Engineer: The target is a DUF3558 domain-containing protein from Amycolatopsis, possibly just one domain of it: MLAPKVSQPLTNTAPYVTDPCSALPISEIEKVGGKVKGTSIAESIVGKSCQWTFDGSTGNVSGGFYAGNKRGLNSLYLENQAGRLSTFQPHAPVEGYPAVVYSAGDEGAGSCALAVGVRDDLTYTVNTQLRTGNPALADPCKMAEQIAAAEITRLKAAS

The starting binder is an antibody Fv: VH: QVQLKESGPGLVQPSQTLSLTCTVSGFYLTFTVINWVRQATGRGLEWMGGVDFLGDAYYNSALKSRLTITRDTSKSQVFLKMHSLQSEDTATYYCARINVRGIIAPTGMDAWGQGTTVTVSS VL: DIQMTQSPASLSASLGETVTIECRASEDVGNSLAWYQQKPGKSPQLLIYNADFLETGVPSRFSGSGSGTQYSLKINSLQSEDVASYFCQHYYGTVWTFGGGTKLELK

The predicted pose of the binder on its target:
């Protein structure tokens, strides 16, 4: 295992894996990204995420658990070791949890992907796609960190 | 430079198996979903299926019984195998990528190959 | 599977006109809805995702709208390079479908 071990695994994550919008009120997203035009649950072949779309076509941000991936952050460490990531940057802990900023390439300037290891077998991932007019455009990874911190704080309080 | 390129036979006979390869460059298959889409001449687009970064595949219900999609991340390749070809399978076959961060929140297919034409004739 | 019904199947319009293409889903797709443009002899290109979010590099004369089961693509001030086929597609869940397409031609 190349990734840091998660010493205080989050519990009771299952409701938020299946309903990923339920932990964060829209007001938490609006604090960092401006007015939210819409919120949706995106379901794909790899899991569910909450997607917040910003007014004025200035971007979107998503957050969700990687429920199908049983290797947690270690999957990113292994992909980096194999030379299959364009960027790989260990991040300061988010609410005490290990985190990584990463990219596979071709994501663009308003983009940041931050994965937070909440258990050895589970990550919470935030992805930004920001454009001209978004207040967070100058530092998309700060937005990702703030959203991940807010999610984890609420999950800790709910346990 | 994101590129996807389909390759395979242009002509196949009925009842045979189609094998196609999608080779990608300019990005890694890590955290990327690759789809196959086909289009018969003068017809619409048909989503055939896709494969995720864990190697799990998902299929159009009408094709599932004869379709297999796999990948080899070390070769940057995704494969399509479709059995029991019929004349109705004559089409241009595309591979396409979901946005590299769209795995958790998919955003449509933002990069497409040029397509490869497959003709099924006796 | 969720079915996508697209209308009209074909459309003729003059330069400078505004055109609207409709797409109806048999079930709510949660704004997981994309629009593609396909010029003759070319691969499709993503125009809009999440119902109303323009892909990078797409001209602002294109716009998307809708929610639930009803979605629209609007092209303001039609230009000659907009001659193409247009497809909607949902990406909700694990099985995806395209609409039947709309062929746009100049008068």
């Amino acid at each position: 295992m190349l990734a840091p071990k998660v010493s205080q695994p989050l519990t009771n994550t299952a409701p938020y894996v299946t309903d990923p919008c339920s932990a964060l009120p829209i007001s938490e997203i609006e604090k960092v990204g401006g007015k939210v035009k819409g919120t949706s649950i995106a379901e794909s072949i790899v899991g569910k995420s909450c997607q917040w779309t910003f007014d004025g076509s200035t971007g979107n941000v998503s957050g969700g658990f990687y429920a199908g991936n049983k290797r947690g952050l270690n999957s990113l460490y292994l992909e980096n070791q194999a030379g299959r990531l364009s960027t790989f940057q260990p991040h300061a802990p988010v609410e005490g949890y290990p985190a990584v900023v990463y990219s596979a390439g071709d994501e663009g300037a308003g983009s940041c992907a931050l994965a937070v290891g909440v258990r050895d077998d589970l990550t919470y991932t935030v992805n930004t796609q920001l454009r001209t007019g978004n207040p967070a455009l100058a530092d998309p990874c700060k937005m990702a960190e703030q959203i991940a911190a807010a999610e984890i704080t609420r999950l800790k309080a709910a346990s | 430079q994101v590129q996807l390129k389909e390759s395979g036979p242009g002509l196949v006979q009925p009842s045979q198996t189609l094998s196609l390869t999608c080779t990608v460059s300019g990005f890694y298959l890590t955290f990327t979903v690759i789809n196959w889409v086909r289009q018969a001449t003068g017809r619409g687009l048909e989503w055939m299926g896709g494969v995720d970064f864990l190697g799990d595949a998902y299929y159009n219900s009408a094709l599932k019984s004869r379709l297999t999609i796999t990948r080899d991340t070390s070769k940057s390749q995704v494969f399509l195998k479709m059995h029991s070809l019929q004349s109705e399978d004559t089409a241009t076959y595309y591979c396409a990528r979901i946005n590299v961060r769209g795995i958790i929140a998919p955003t449509g297919m933002d990069a497409w190959g040029q397509g490869t034409t497959v003709t099924v004739s006796s | 599977d969720i079915q996508m019904t697209q209308s009209p199947a074909s459309l003729s319009a003059s330069l400078g006109e505004t055109v609207t293409i409709e797409c109806r889903a048999s079930e709510d797709v949660g704004n997981s809805l994309a629009w593609y443009q396909q010029k003759p002899g070319k691969s499709p290109q993503l125009l809009i995702y999440n119902a109303d979010f323009l892909e990078t590099g797409v001209p602002s004369r294109f716009s998307g709208s809708g929610s639930g089961t009803q979605y629209s693509l609007k092209i303001n001030s039609l230009q000659s390079e907009d001659v193409a086929s247009y497809f909607c597609q949902h990406y909700y869940g694990t099985v995806w479908t395209f609409g039947g397409g709309t062929k746009l031609e100049l008068k």

How does it sit?

Analyst: All structures and outcomes here are computed, not measured. Numbering runs sequentially along each chain, without an antibody scheme. Heavy CDR-H3 lies against the target's strands, with I104 on target S49, G64 and T125. CDR-H1 meets target L76, E79 and L85, while CDR-H2 and light CDR-L3 flank target I45. Light CDR-L2 reaches target K37, Q51 and R131. This design is our initial reference.

Engineer: Is heavy R97Y, in CDR-H3, predicted to be neutral for binding?

Analyst: No, it is predicted to be strongly detrimental. Heavy R97 forms a salt bridge with target D106, which uncharged tyrosine cannot replace. That loss is a plausible cause, but the variant's placement is too uncertain to describe its contacts. The reference stays.

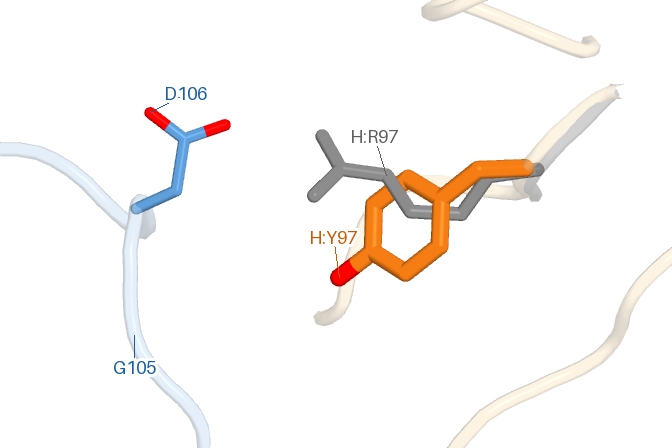
Heavy R97Y is overlaid on the reference pose near target G105 and D106, with the old side chain gray, the new one orange and target residues blue. Dashes in these pictures mark polar contacts in a single prediction; the text goes by what most predictions agree on, which may be fewer bonds.

Engineer: Is heavy I103G, in the same loop, expected to enhance or reduce affinity?

Analyst: It is expected to enhance it greatly. Isoleucine rests against target Y66, whereas glycine only grazes Y66 and V46. Lost packing doesn't explain a gain, but removing bulk may let the loop settle better. This design becomes the reference.

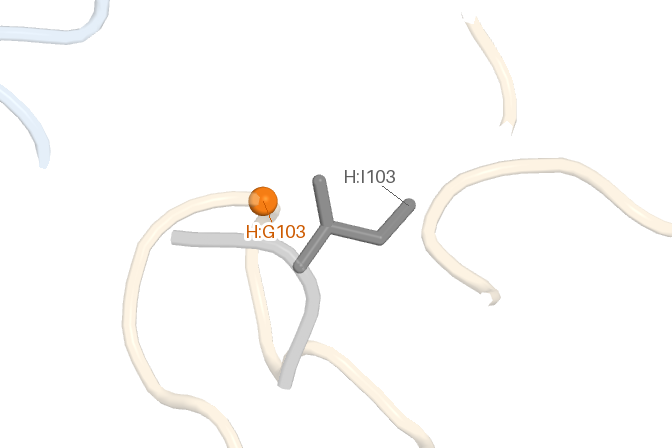
Heavy I103G is shown with the binders overlaid and no target residue close enough to draw.

Engineer: What is the predicted impact of light T94I, in CDR-L3?

Analyst: Predicted binding strength drops sharply. Both side chains lie against target I45. Elsewhere, heavy T30 loses its hydrogen bond to the target R84 backbone and heavy I104 shifts its packing, though why is unclear. We keep threonine.

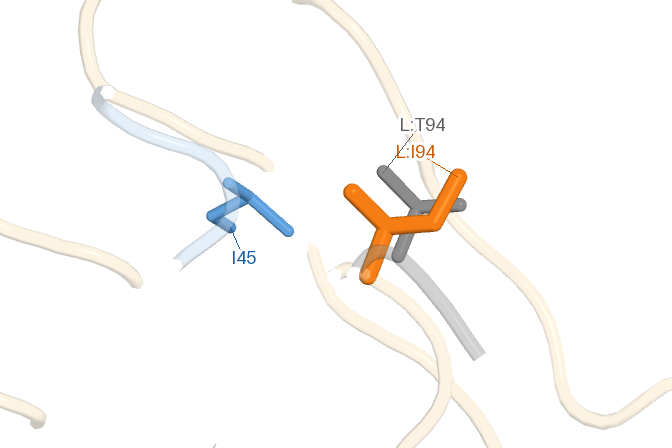
Light T94I is shown beside target I45.

Engineer: Is heavy G102T, in CDR-H3, a neutral swap in the predictions?

Analyst: No, it is highly detrimental. The backbone hydrogen bond to target Y102 survives, and threonine adds contact with target E107. However, heavy I104 loses its backbone bond to target S49 and its packing on S62 and G63. A branched side chain probably displaces the loop, so glycine stays.

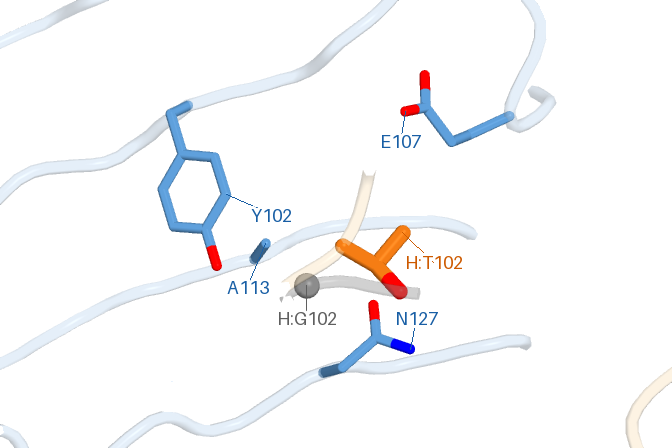
Heavy G102T is shown among target Y102, E107, A113 and N127.

Engineer: Should heavy Y58H, in CDR-H2, raise or lower affinity?

Analyst: It is expected to raise it. Tyrosine leans on target I45, while the smaller histidine only brushes it. Heavy F53 now reaches I45 and leaves target Y66. The smaller ring may allow a better arrangement around I45, and the reference takes on this swap.

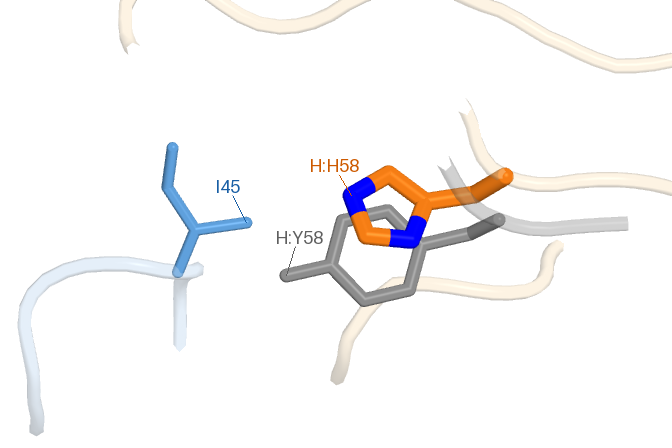
Heavy Y58H is shown next to target I45.

Engineer: How does light L54S, in CDR-L2, affect predicted binding?

Analyst: It is essentially unaffected. Either residue hydrogen-bonds to target R131 through its own backbone, which probably explains why the side chain matters little. The reference keeps leucine.

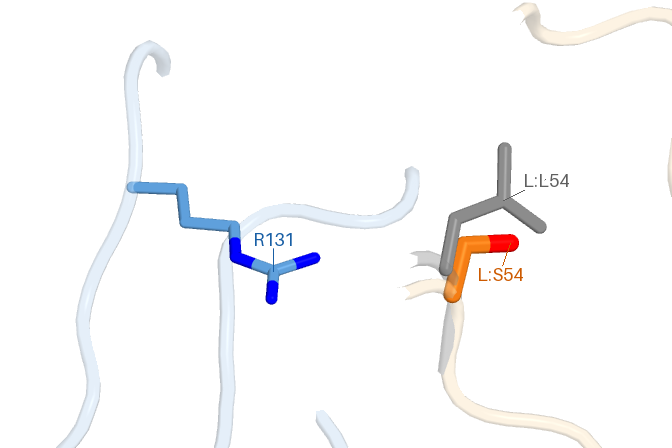
Light L54S is shown with target R131.

Engineer: Is the neighboring light F53S predicted to be neutral?

Analyst: Yes, about neutral. Phenylalanine's packing on target G59 and R131 gives way to a serine hydrogen bond with target Q51. Light Y49 switches its bond from target Q129 to N60, and light D52 loses its salt bridge to target K37. The gains and losses may offset each other. The reference is unchanged.

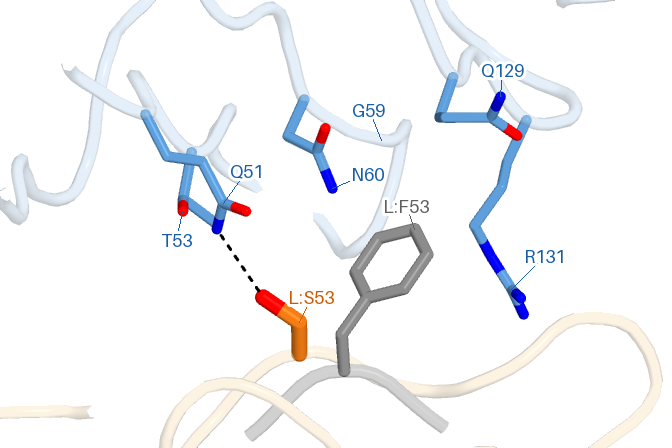
Light F53S is shown among target Q51, T53, G59, N60, Q129 and R131.

Engineer: Is heavy P106G, in CDR-H3, expected to enhance or reduce affinity?

Analyst: It is expected to reduce it substantially. Proline sits against target A42, while glycine makes only faint contact with A42 and Q51. Heavy I104 again loses its bond to target S49 and its packing on S62. Proline's rigid ring probably braces the loop, and we retain it.

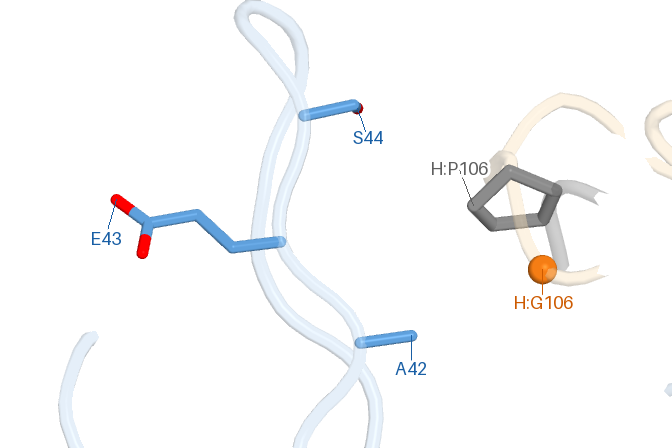
Heavy P106G is shown near target A42, E43 and S44.

Engineer: What does light Y92H, in CDR-L3, do to modelled binding strength?

Analyst: It stays about level. Tyrosine packs against target E43, histidine hardly reaches it, and light Y49 loses its bond to target Q129. Neither contact seems essential. Tyrosine remains in the reference.

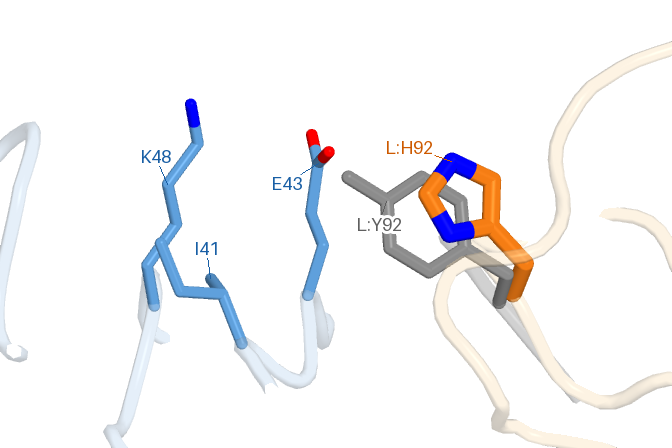
Light Y92H is shown near target I41, E43 and K48.

Engineer: Is heavy N99R, in CDR-H3, neutral for predicted binding?

Analyst: No, it is beneficial. Asparagine only skims target D106. The longer, positively charged arginine forms a salt bridge with it and hydrogen-bonds to its backbone, which likely accounts for the gain. This design is the new reference.

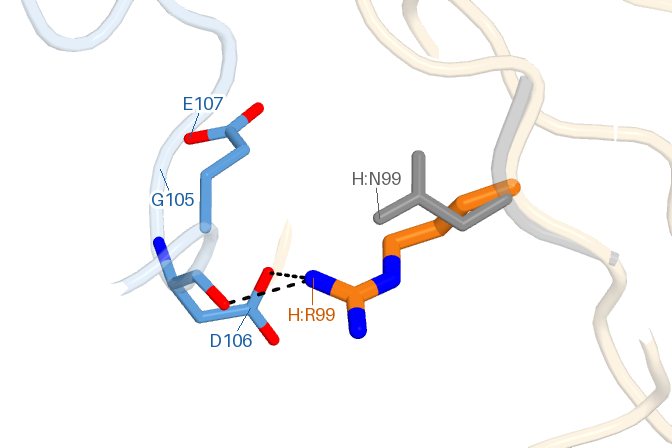
Heavy N99R is shown beside target G105, D106 and E107.

Engineer: Should heavy F53P, in CDR-H2, strengthen or weaken binding?

Analyst: It is expected to weaken it. Phenylalanine covers target I45 and V46, but proline scarcely meets I45, and heavy I104 loses contact with target N127. Proline is probably too short to cover that hydrophobic patch. Phenylalanine stays.

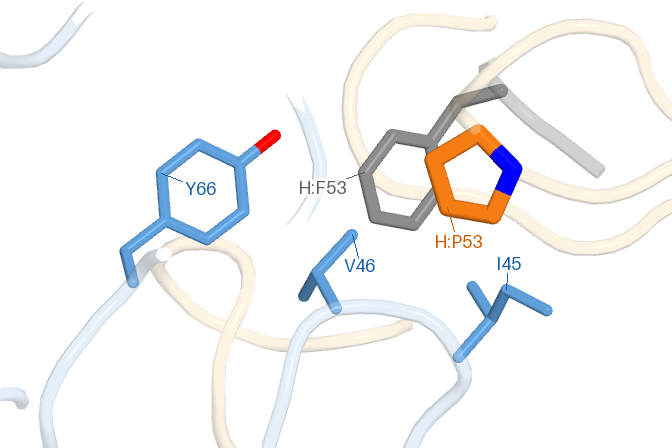
Heavy F53P is shown with target I45, V46 and Y66.

Engineer: What is the predicted effect of light T94K, in CDR-L3?

Analyst: Binding strength is roughly unchanged. Lysine lies against target I45 as threonine does, perhaps using its flexible carbon chain. Size alone therefore cannot explain isoleucine's poor result here. The reference holds.

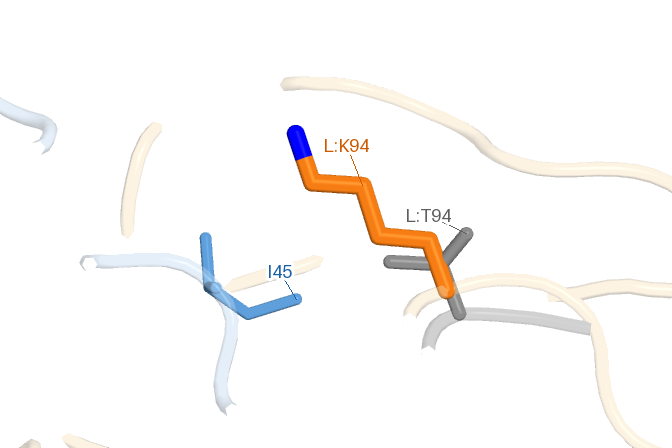
Light T94K is shown against target I45.

Engineer: Is heavy T32V, in CDR-H1, computed to be neutral?

Analyst: Yes, roughly. The two residues are similar in shape, and neither touches the target consistently. Heavy F31 gains contact with target L76, while heavy R99 loses its salt bridge to target D106, so that bridge may be only part of arginine's value. We keep the reference.

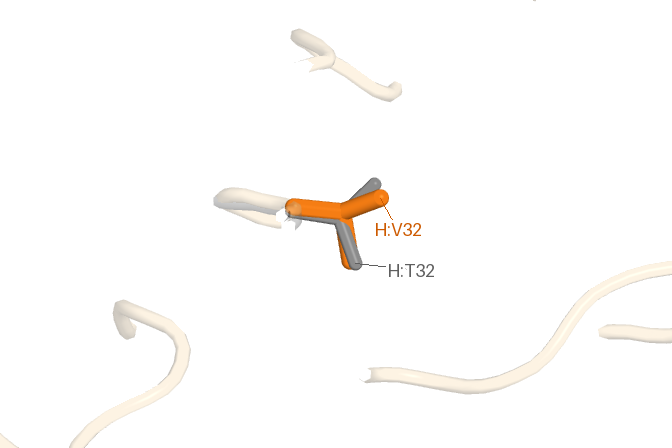
Heavy T32V is shown with no target residue near enough to draw.

Engineer: Is heavy G103Y, in CDR-H3, expected to enhance or reduce affinity?

Analyst: It is expected to reduce it greatly. Glycine lightly touches target S44 and V46. Tyrosine packs against target Y66 and L76, but heavy I104 loses target N127. Both isoleucine and tyrosine trail glycine, suggesting that bulk here hinders the loop's fit. Glycine stays.

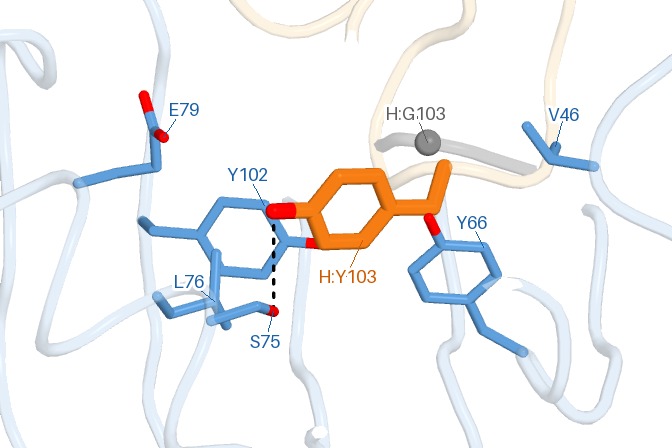
Heavy G103Y is shown among target V46, Y66, S75, L76, E79 and Y102.

Engineer: Which design is best overall?

Analyst: The one combining heavy I103G, Y58H and N99R. It is predicted to bind far better than the start, with a confidently modelled interface: VH: QVQLKESGPGLVQPSQTLSLTCTVSGFYLTFTVINWVRQATGRGLEWMGGVDFLGDAHYNSALKSRLTITRDTSKSQVFLKMHSLQSEDTATYYCARIRVRGGIAPTGMDAWGQGTTVTVSS VL: DIQMTQSPASLSASLGETVTIECRASEDVGNSLAWYQQKPGKSPQLLIYNADFLETGVPSRFSGSGSGTQYSLKINSLQSEDVASYFCQHYYGTVWTFGGGTKLELK

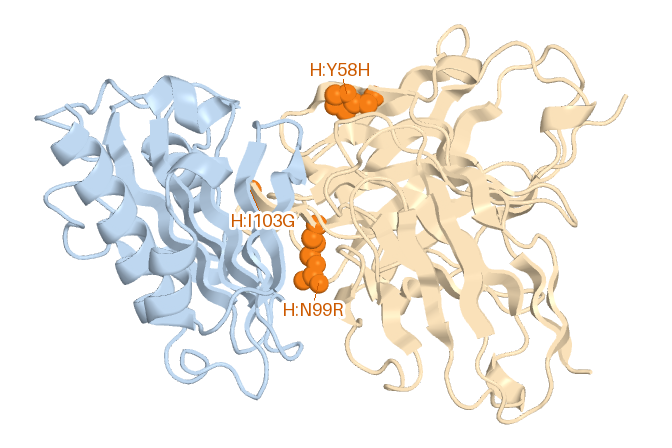
The final complex shows the target in pale blue, the binder in pale orange and the side chains that differ from the start as orange spheres.

Engineer: What does this target want from a binder?

Analyst: The predictions favor a CDR-H3 with glycines at heavy 102 and 103 and proline at 106, apparently seating heavy I104 on the target's strands with its backbone bonded to S49. They favor arginines at heavy 97 and 99, facing target D106. Around target I45 and V46, they prefer phenylalanine to proline at heavy 53, and histidine to tyrosine at heavy 58. Light 53, 54 and 92 and heavy 32 tolerate the swaps tried, and light 94 accepts threonine or lysine. They disfavor isoleucine at light 94, tyrosine at heavy 97, glycine at heavy 106 and added bulk at heavy 102 or 103, even when that bulk makes new contacts.